# Shaping a minibinder for a Tsi6 domain-containing protein

An aspartate near the end of the target sequence marked the binding site: in the starting design, it faced a row of arginines on the binder's third helix. The target was a Tsi6 domain-containing protein from Agarivorans, or possibly one domain of it, and the design was a 65-residue minibinder. All structures and changes in binding described here were computed, with nothing measured at the bench.

Target sequence: MNYSKLSASSGLALVEFSKKNISSIEEAIYDSILAQLTFISDEAKQGRNPRTSLPKGKTFTYGVLASRNFASPEELKLKGLLDEVTSHLYPEDYQ

Starting binder: NSSAGSLFSFDPSETREAIAALRYIYRKLAAAVRRADEADREAYRRELPSYAREIKRWQRALRRQ

In silico complex, binder last:
């Protein structure tokens, strides 16, 4: 896992999601994604794999939240930032 | 913090619903690829791998629950 790229991509997504400037996105969805990105960013900065830092049986939900709820051009730009995070969080899926 | 745990957690029923929703979107997108004009077909085709990867990740998560 490239922790530097994971930290950079999650940090960029955090900045953009923190703006909360797309009114069609529910507050609860913003807050859930921000909490997950914060966790991923903090773990990556410490050189820890965020996937193994979760409690057993837990997994990140931001991908499904975006896939189900983001459709407009501006929403899809935000989804692109999450897709970049995912490419570094699950590098084995991009081989 | 317990609230962080709940934000990252689906129970098995919610996980199955997420997989079903993603599969539905995948099927709609695949149909759009077949029915789209030339200008749009490649854009729709490019989205399919993202959904396929997400479905596989959630299927793995369900097996761990």
């Amino acid at each position: 896992m490239n922790y530097s790229k994971l930290s950079a991509s999650s940090g960029l997504a955090l900045v953009e999601f923190s703006k909360k400037n797309i009114s069609s996105i529910e507050e609860a969805i913003y807050d859930s994604i921000l909490a997950q990105l914060t966790f991923i960013s903090d773990e990556a900065k410490q050189g820890r794999n965020p996937r193994t830092s979760l409690p057993k049986g837990k997994t990140f939900t931001y991908g499904v939240l975006a896939s189900r709820n983001f459709a407009s051009p501006e929403e899809l730009k935000l989804k692109g930032l999450l897709d970049e995070v995912t490419s570094h969080l699950y590098p084995e899926d991009y081989q | 913090n317990s609230s962080a745990g709940s934000l990252f957690s689906f129970d098995p029923s919610e996980t199955r619903e997420a997989i079903a929703a993603l599969r539905y979107i995948y099927r709609k997108l695949a149909a759009a690829v077949r029915r789209a004009d030339e200008a749009d077909r490649e854009a729709y085709r490019r989205e399919l791998p993202s959904y396929a990867r997400e479905i596989k990740r959630w299927q793995r998560a369900l097996r761990r629950q």

That aspartate, target D93, formed salt bridges with binder R57 and R60, while binder R53 rested against it. Nearby, a binder loop lay along target T59 and T61, and binder F10, L22 and W58 gathered around target V64. Below, target residues are always identified as such; all others belong to the binder.

## The loop and the helical face

Round 1 combined Y51R, E54I and R57K in helix 3, and predicted affinity decreased sharply. Y51 had rested on target S67 and E54 on target G63, while R57 lay against target Y90 and paired with target D93. The variant could not be placed reliably on the target, so no contact or single mutation could be blamed. The starting design remained the running best.

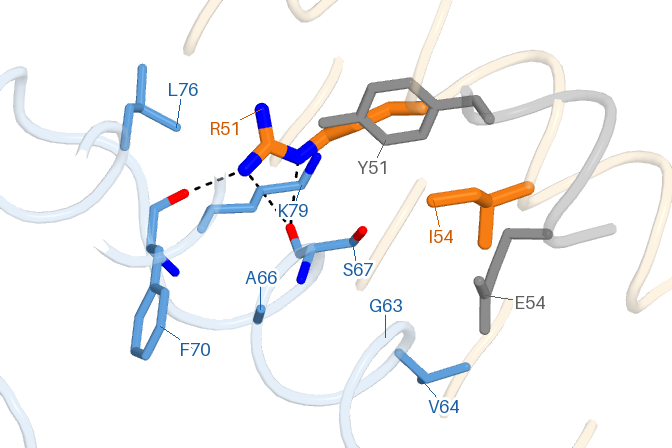
Y51R and E54I are shown near target G63, V64, S67 and K79, with old side chains in gray, new ones in orange and target residues in blue. Throughout, dashed lines are the polar contacts of just the one model drawn; the text goes by what most predictions agree on, which may be fewer bonds.

In round 2, L7K and L22Y gave a poorer predicted binder and were dropped. L7, in the loop, had touched target S32 and made a backbone hydrogen bond to target T61; L22, in helix 2, had met target V64. A new charge or a bulky ring may have fitted badly where leucine had sat, but the modelled complex was too uncertain to tell.

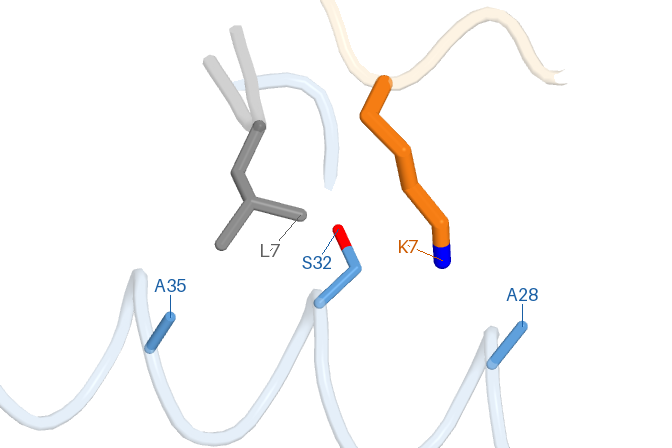
L7K is laid onto the earlier design's pose, beside target A28, S32 and A35.

Round 3 introduced F8Y, A18R and R53H, and predicted binding was greatly reduced. F8 had nestled among target A35, Q36, F39 and L54, a largely nonpolar patch that might not suit an added hydroxyl. A18, in helix 2, had grazed target V64, and R53 had lain against target D93 and Y94. Again no dependable pose emerged to test an explanation, and the starting design stayed.

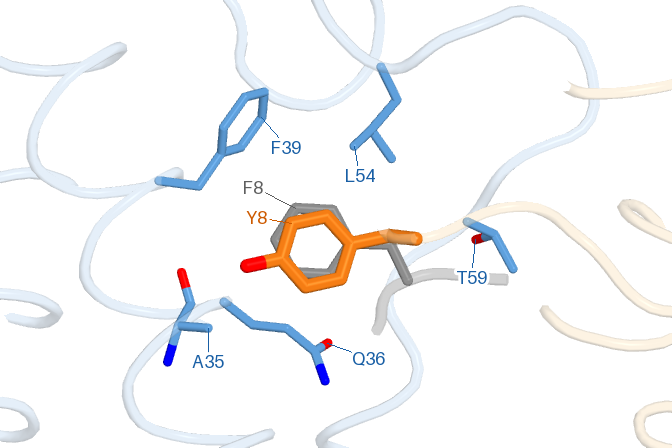
F8Y is laid onto the earlier design's pose, among target A35, Q36, F39, L54 and T59.

## The start of helix 3, the loop and helix 2

Round 4 made the single mutation A43I, and predicted affinity increased greatly. Alanine at this early position in helix 3 had made no lasting contact, whereas isoleucine reached target P73, L76 and K77. Its branched hydrocarbon probably suited the surface formed by a proline ring, a leucine and the nonpolar stem of a lysine.

The binder also shifted. D40 and Y44 settled against target P73 and L7 met target Q36, while F8 left target Q36, F39 and L54. One side chain had thus altered contacts far from itself. This design became the running best.

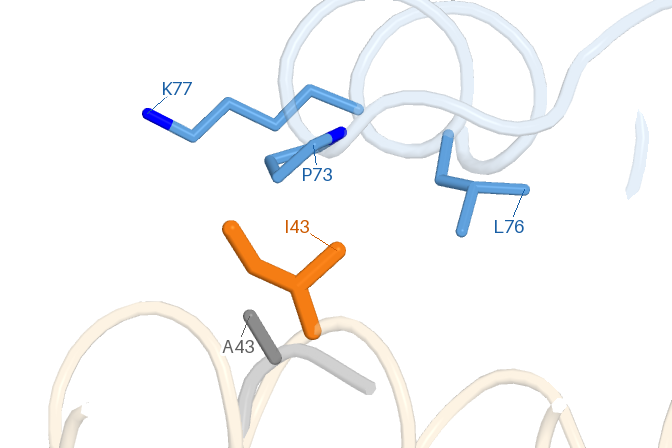
A43I is shown with target P73, L76 and K77, with the old binder laid onto the new pose.

In round 5, F10Y and A21D together improved predicted binding, and both were kept. A21, in helix 2, had only brushed target R68; aspartate lay against that arginine and formed a salt bridge. In the loop, Y10 gave up the phenylalanine's contacts with target T61 and V64 and merely grazed target G57. Y51 also lost a hydrogen bond to the backbone of target S67. The charge pair seemed the likelier source of the gain, although neither mutation was tested alone.

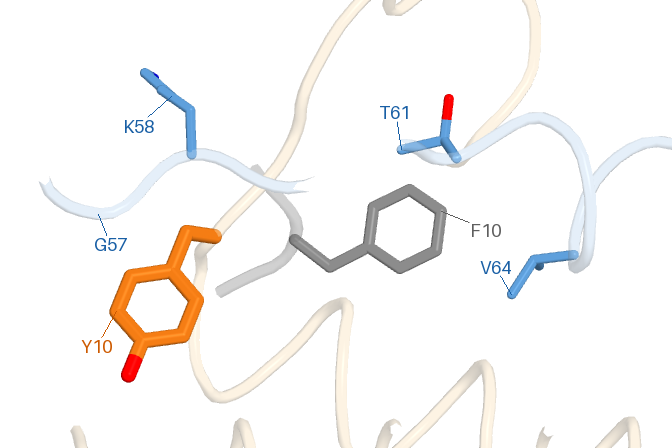
F10Y is shown near target G57, K58, T61 and V64.

Round 6 tried Y10W, I25L and Y51V, with a negative predicted effect. W10 made a backbone-to-backbone hydrogen bond with target G57, and L25 settled on target S67, which I25 had only skimmed from helix 2. Valine, however, kept none of Y51's contact with target S67 and K79. That loss may have outweighed the gains, and the set was discarded.

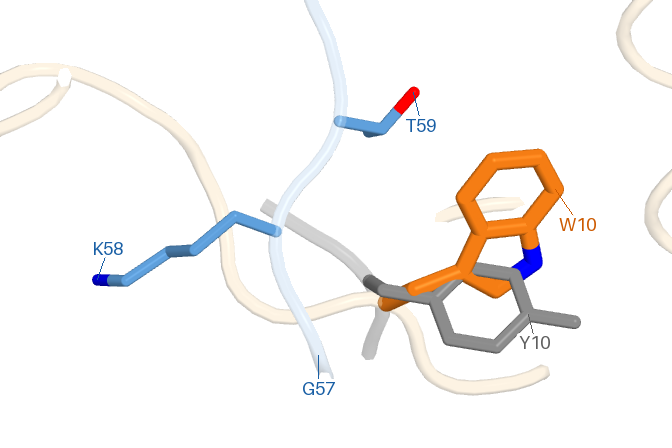
Y10W appears beside target G57, K58 and T59.

The mutations of round 7, L7T, I25T and R57Y, were expected to hurt binding and were not kept. L7 had leaned on target Q36 and hydrogen-bonded to target T61, but threonine scarcely reached either. Position 25 stayed at the fringe of target S67. Y57 remained against target Y90 and gained a hydrogen bond to target T59, yet as a neutral residue it could not keep the salt bridge to target D93. Either the looser loop or the missing charge could have been responsible.

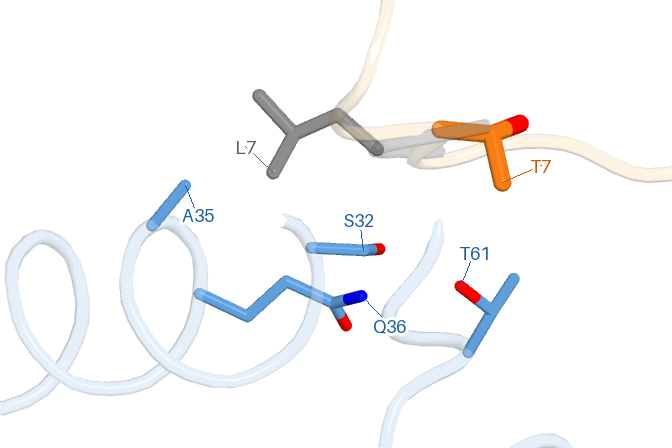
L7T is drawn with target S32, A35, Q36 and T61.

## Along helix 3

Round 8 brought S6H, E47Y and R53F, producing a much poorer predicted binder. H6, in helix 1, lost the serine's backbone hydrogen bond to target T61. Y47 lay against target L76 and G80 and bonded to the backbone of the former, but gave up E47's salt bridge to target K79. F53 still touched target Y94, while losing the arginine's packing and hydrogen bond at target D93. The new rings apparently did not repay the lost polar contacts, and the round 5 design stayed.

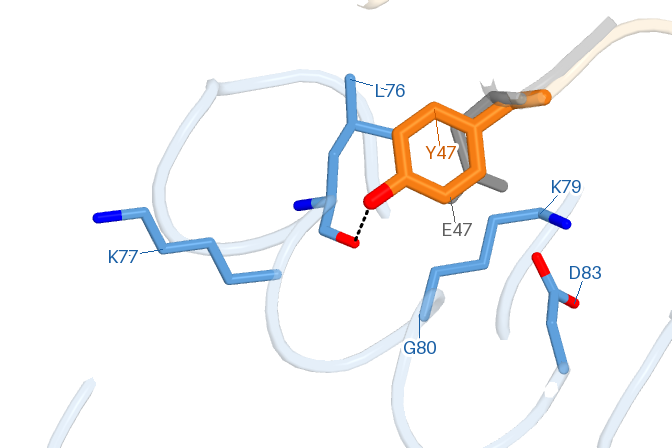
E47Y is shown among target L76, K77, K79, G80 and D83.

With E47D and R53K in round 9, predicted affinity decreased, so neither was carried forward. D47 retained the salt bridge to target K79 and still lay near the like charge of target D83, but no longer reached target L76. K53 kept the hydrogen bond to the backbone of target D93 without packing against that residue. Nearby, S50 lost its hydrogen bond to target D83, and Y51 left target K79. Since both charges were conserved, side-chain length and shape probably mattered.

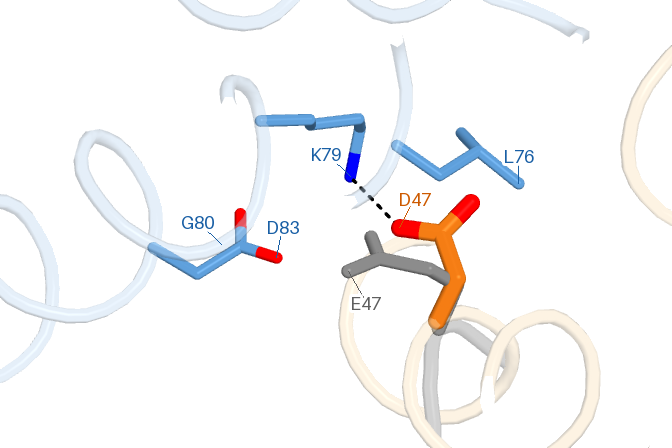
E47D is shown beside target L76, K79, G80 and D83.

Round 10 tested Y44W alone, and the predicted effect was strongly negative. Tyrosine had rested on target P73 and L76, whereas tryptophan found no stable contact. Its neighbours loosened too: D40 left target P73, and I43 left target P73 and L76, although Y51 regained its bond to the backbone of target S67. The larger ring probably could not fit without unseating this end of the helix. Y44 was retained.

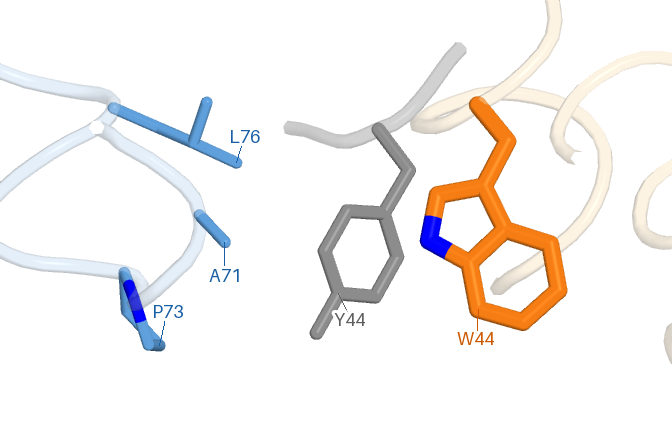
Y44W appears with target A71, P73 and L76.

## The centre of the interface and its margins

In round 11, S9N left predicted binding essentially unchanged. The loop serine had lightly touched target T59 and T61; asparagine lay against target K58, as L7 now did too. Meanwhile A18 slipped from target V64, and R57 lost its packing against target D93. These exchanges may have cancelled out, and serine stayed.

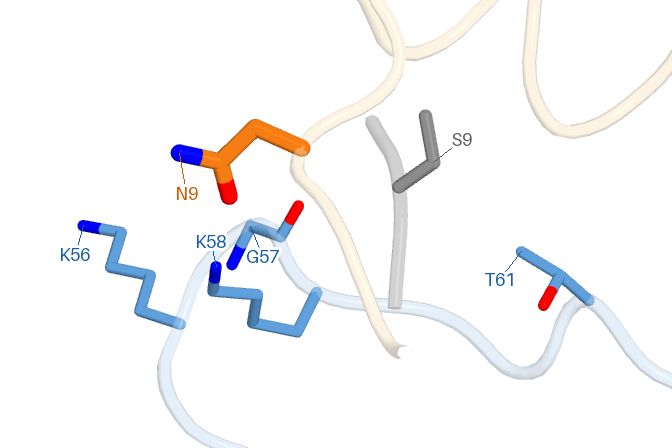
S9N is drawn near target K56, G57, K58 and T61.

Round 12 paired Y51I with R53Y, and predicted affinity held about level. Y53 reproduced the arginine's hydrogen bond to the backbone of target D93 and its packing on target D93 and Y94, suggesting that these contacts mattered more than charge. I51 lost target K79 and only brushed target S67, which I25 now met more closely. A ring at position 51 thus seemed dispensable in this combination. The running best did not change.

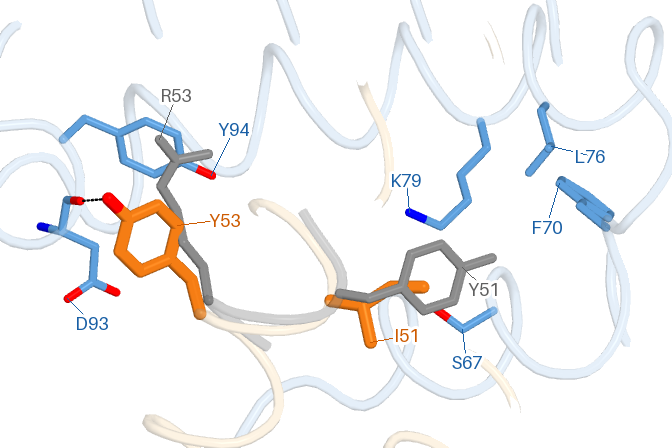
R53Y and Y51I are shown with target S67, F70, L76, K79, D93 and Y94.

Round 13 combined D11T, I25K and W58L into a better predicted binder, which became the running best. Loop position 11 made no persistent contact before or after. K25, longer than isoleucine and tipped with an amine, hydrogen-bonded to the backbone of target F70. L58, in helix 3, kept the tryptophan's contact with target V64 but released target T59 and T61. Elsewhere, S9 and Y51 bonded to the backbone at target G57 and S67 respectively, and L22 met target S67. The added hydrogen bonds may explain the gain, but no one mutation could be credited.

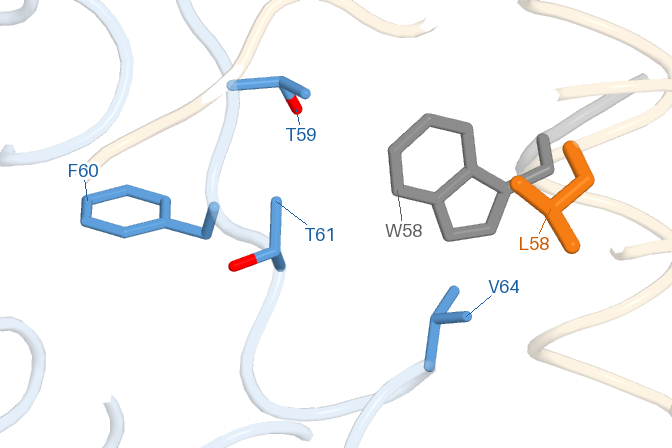
W58L is shown beside target T59, F60, T61 and V64.

K28L and A39E, in round 14, had a neutral predicted effect and were not adopted. Position 28 in helix 2 and position 39 in the following loop had no consistent contact with the target in either version, which probably explains why their charges mattered little.

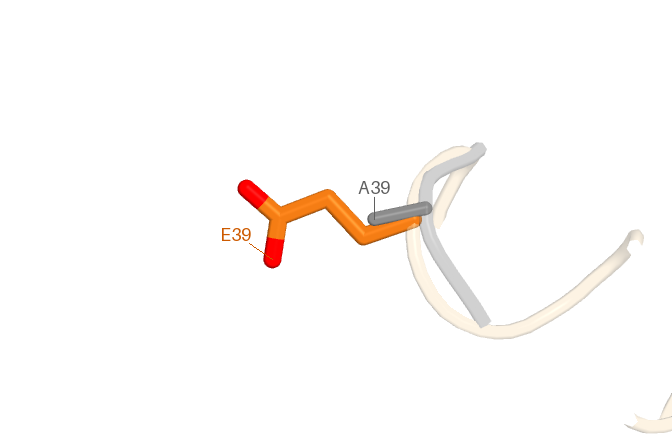
A39E is shown with no target residue close enough to be drawn.

Round 15 tried Y10T, D40R and R53K, and predicted binding was severely reduced. In the running best, Y10 now lay against target T61 and V64; the smaller threonine only grazed target T61. R40 had a looser hold on target P73 than aspartate had, and K53 kept target Y94 but lost target D93. The loop also rearranged, with F8 replacing L7 against target L54 and F60. The damage could have arisen in several places, and all three mutations were rejected.

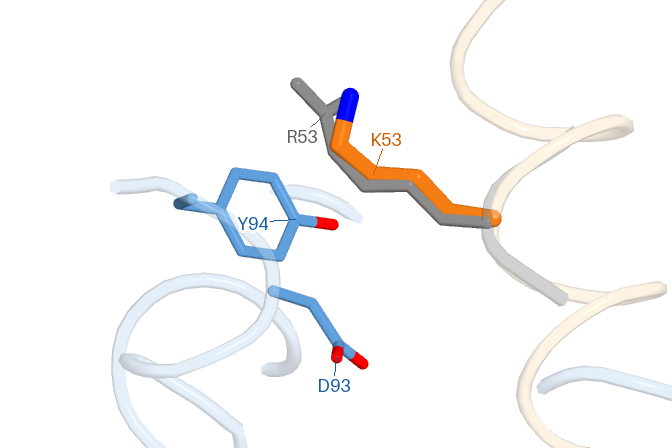
R53K appears with target D93 and Y94.

In round 16, E38G made no appreciable difference to predicted affinity. Neither residue engaged the target from this loop before helix 3, and the loss of S50's hydrogen bond to target D83 carried no evident cost. Glutamate was retained.

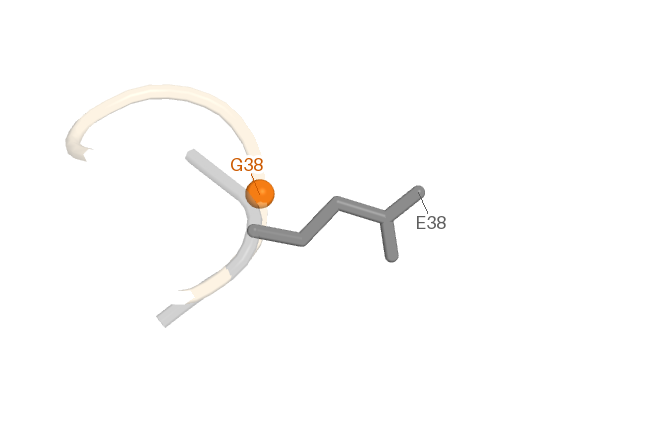
E38G is drawn without target residues, as none lies close enough.

## The whole interface

The overall best was the round 13 design, a far better predicted binder than the start. It carried A43I, F10Y, A21D, D11T, I25K and W58L.

Final binder: NSSAGSLFSYTPSETREAIADLRYKYRKLAAAVRRADEADREIYRRELPSYAREIKRLQRALRRQ

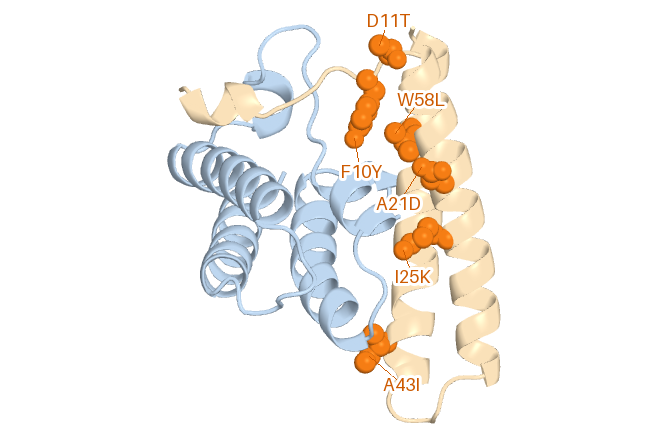
The final complex shows the target in pale blue and the binder in pale orange, with side chains that differ from the start as orange spheres.

The predictions most clearly favored a branched hydrophobic side chain at binder position 43, against target P73, L76 and K77, with tyrosine rather than tryptophan beside it at 44. Both preferences rested on single mutations. Combined mutations gave less direct support for an acid at 21 facing target R68, a long hydrogen-bond donor at 25 reaching the backbone of target F70, and Y10 and L58 covering target V64.

Along helix 3, the favored designs kept glutamate at 47 for target K79 and arginines at 57 and 60 for target D93. Position 53 appeared to want a side chain that both packed on that aspartate and bonded to its backbone, as arginine and tyrosine did. The predictions argued against a larger ring at 44 and, more tentatively, against exchanging salt bridges for aromatic rings or putting small polar residues at loop positions 7 and 10. Mutations at 28, 38 and 39, out of contact with the target, offered no predicted gain.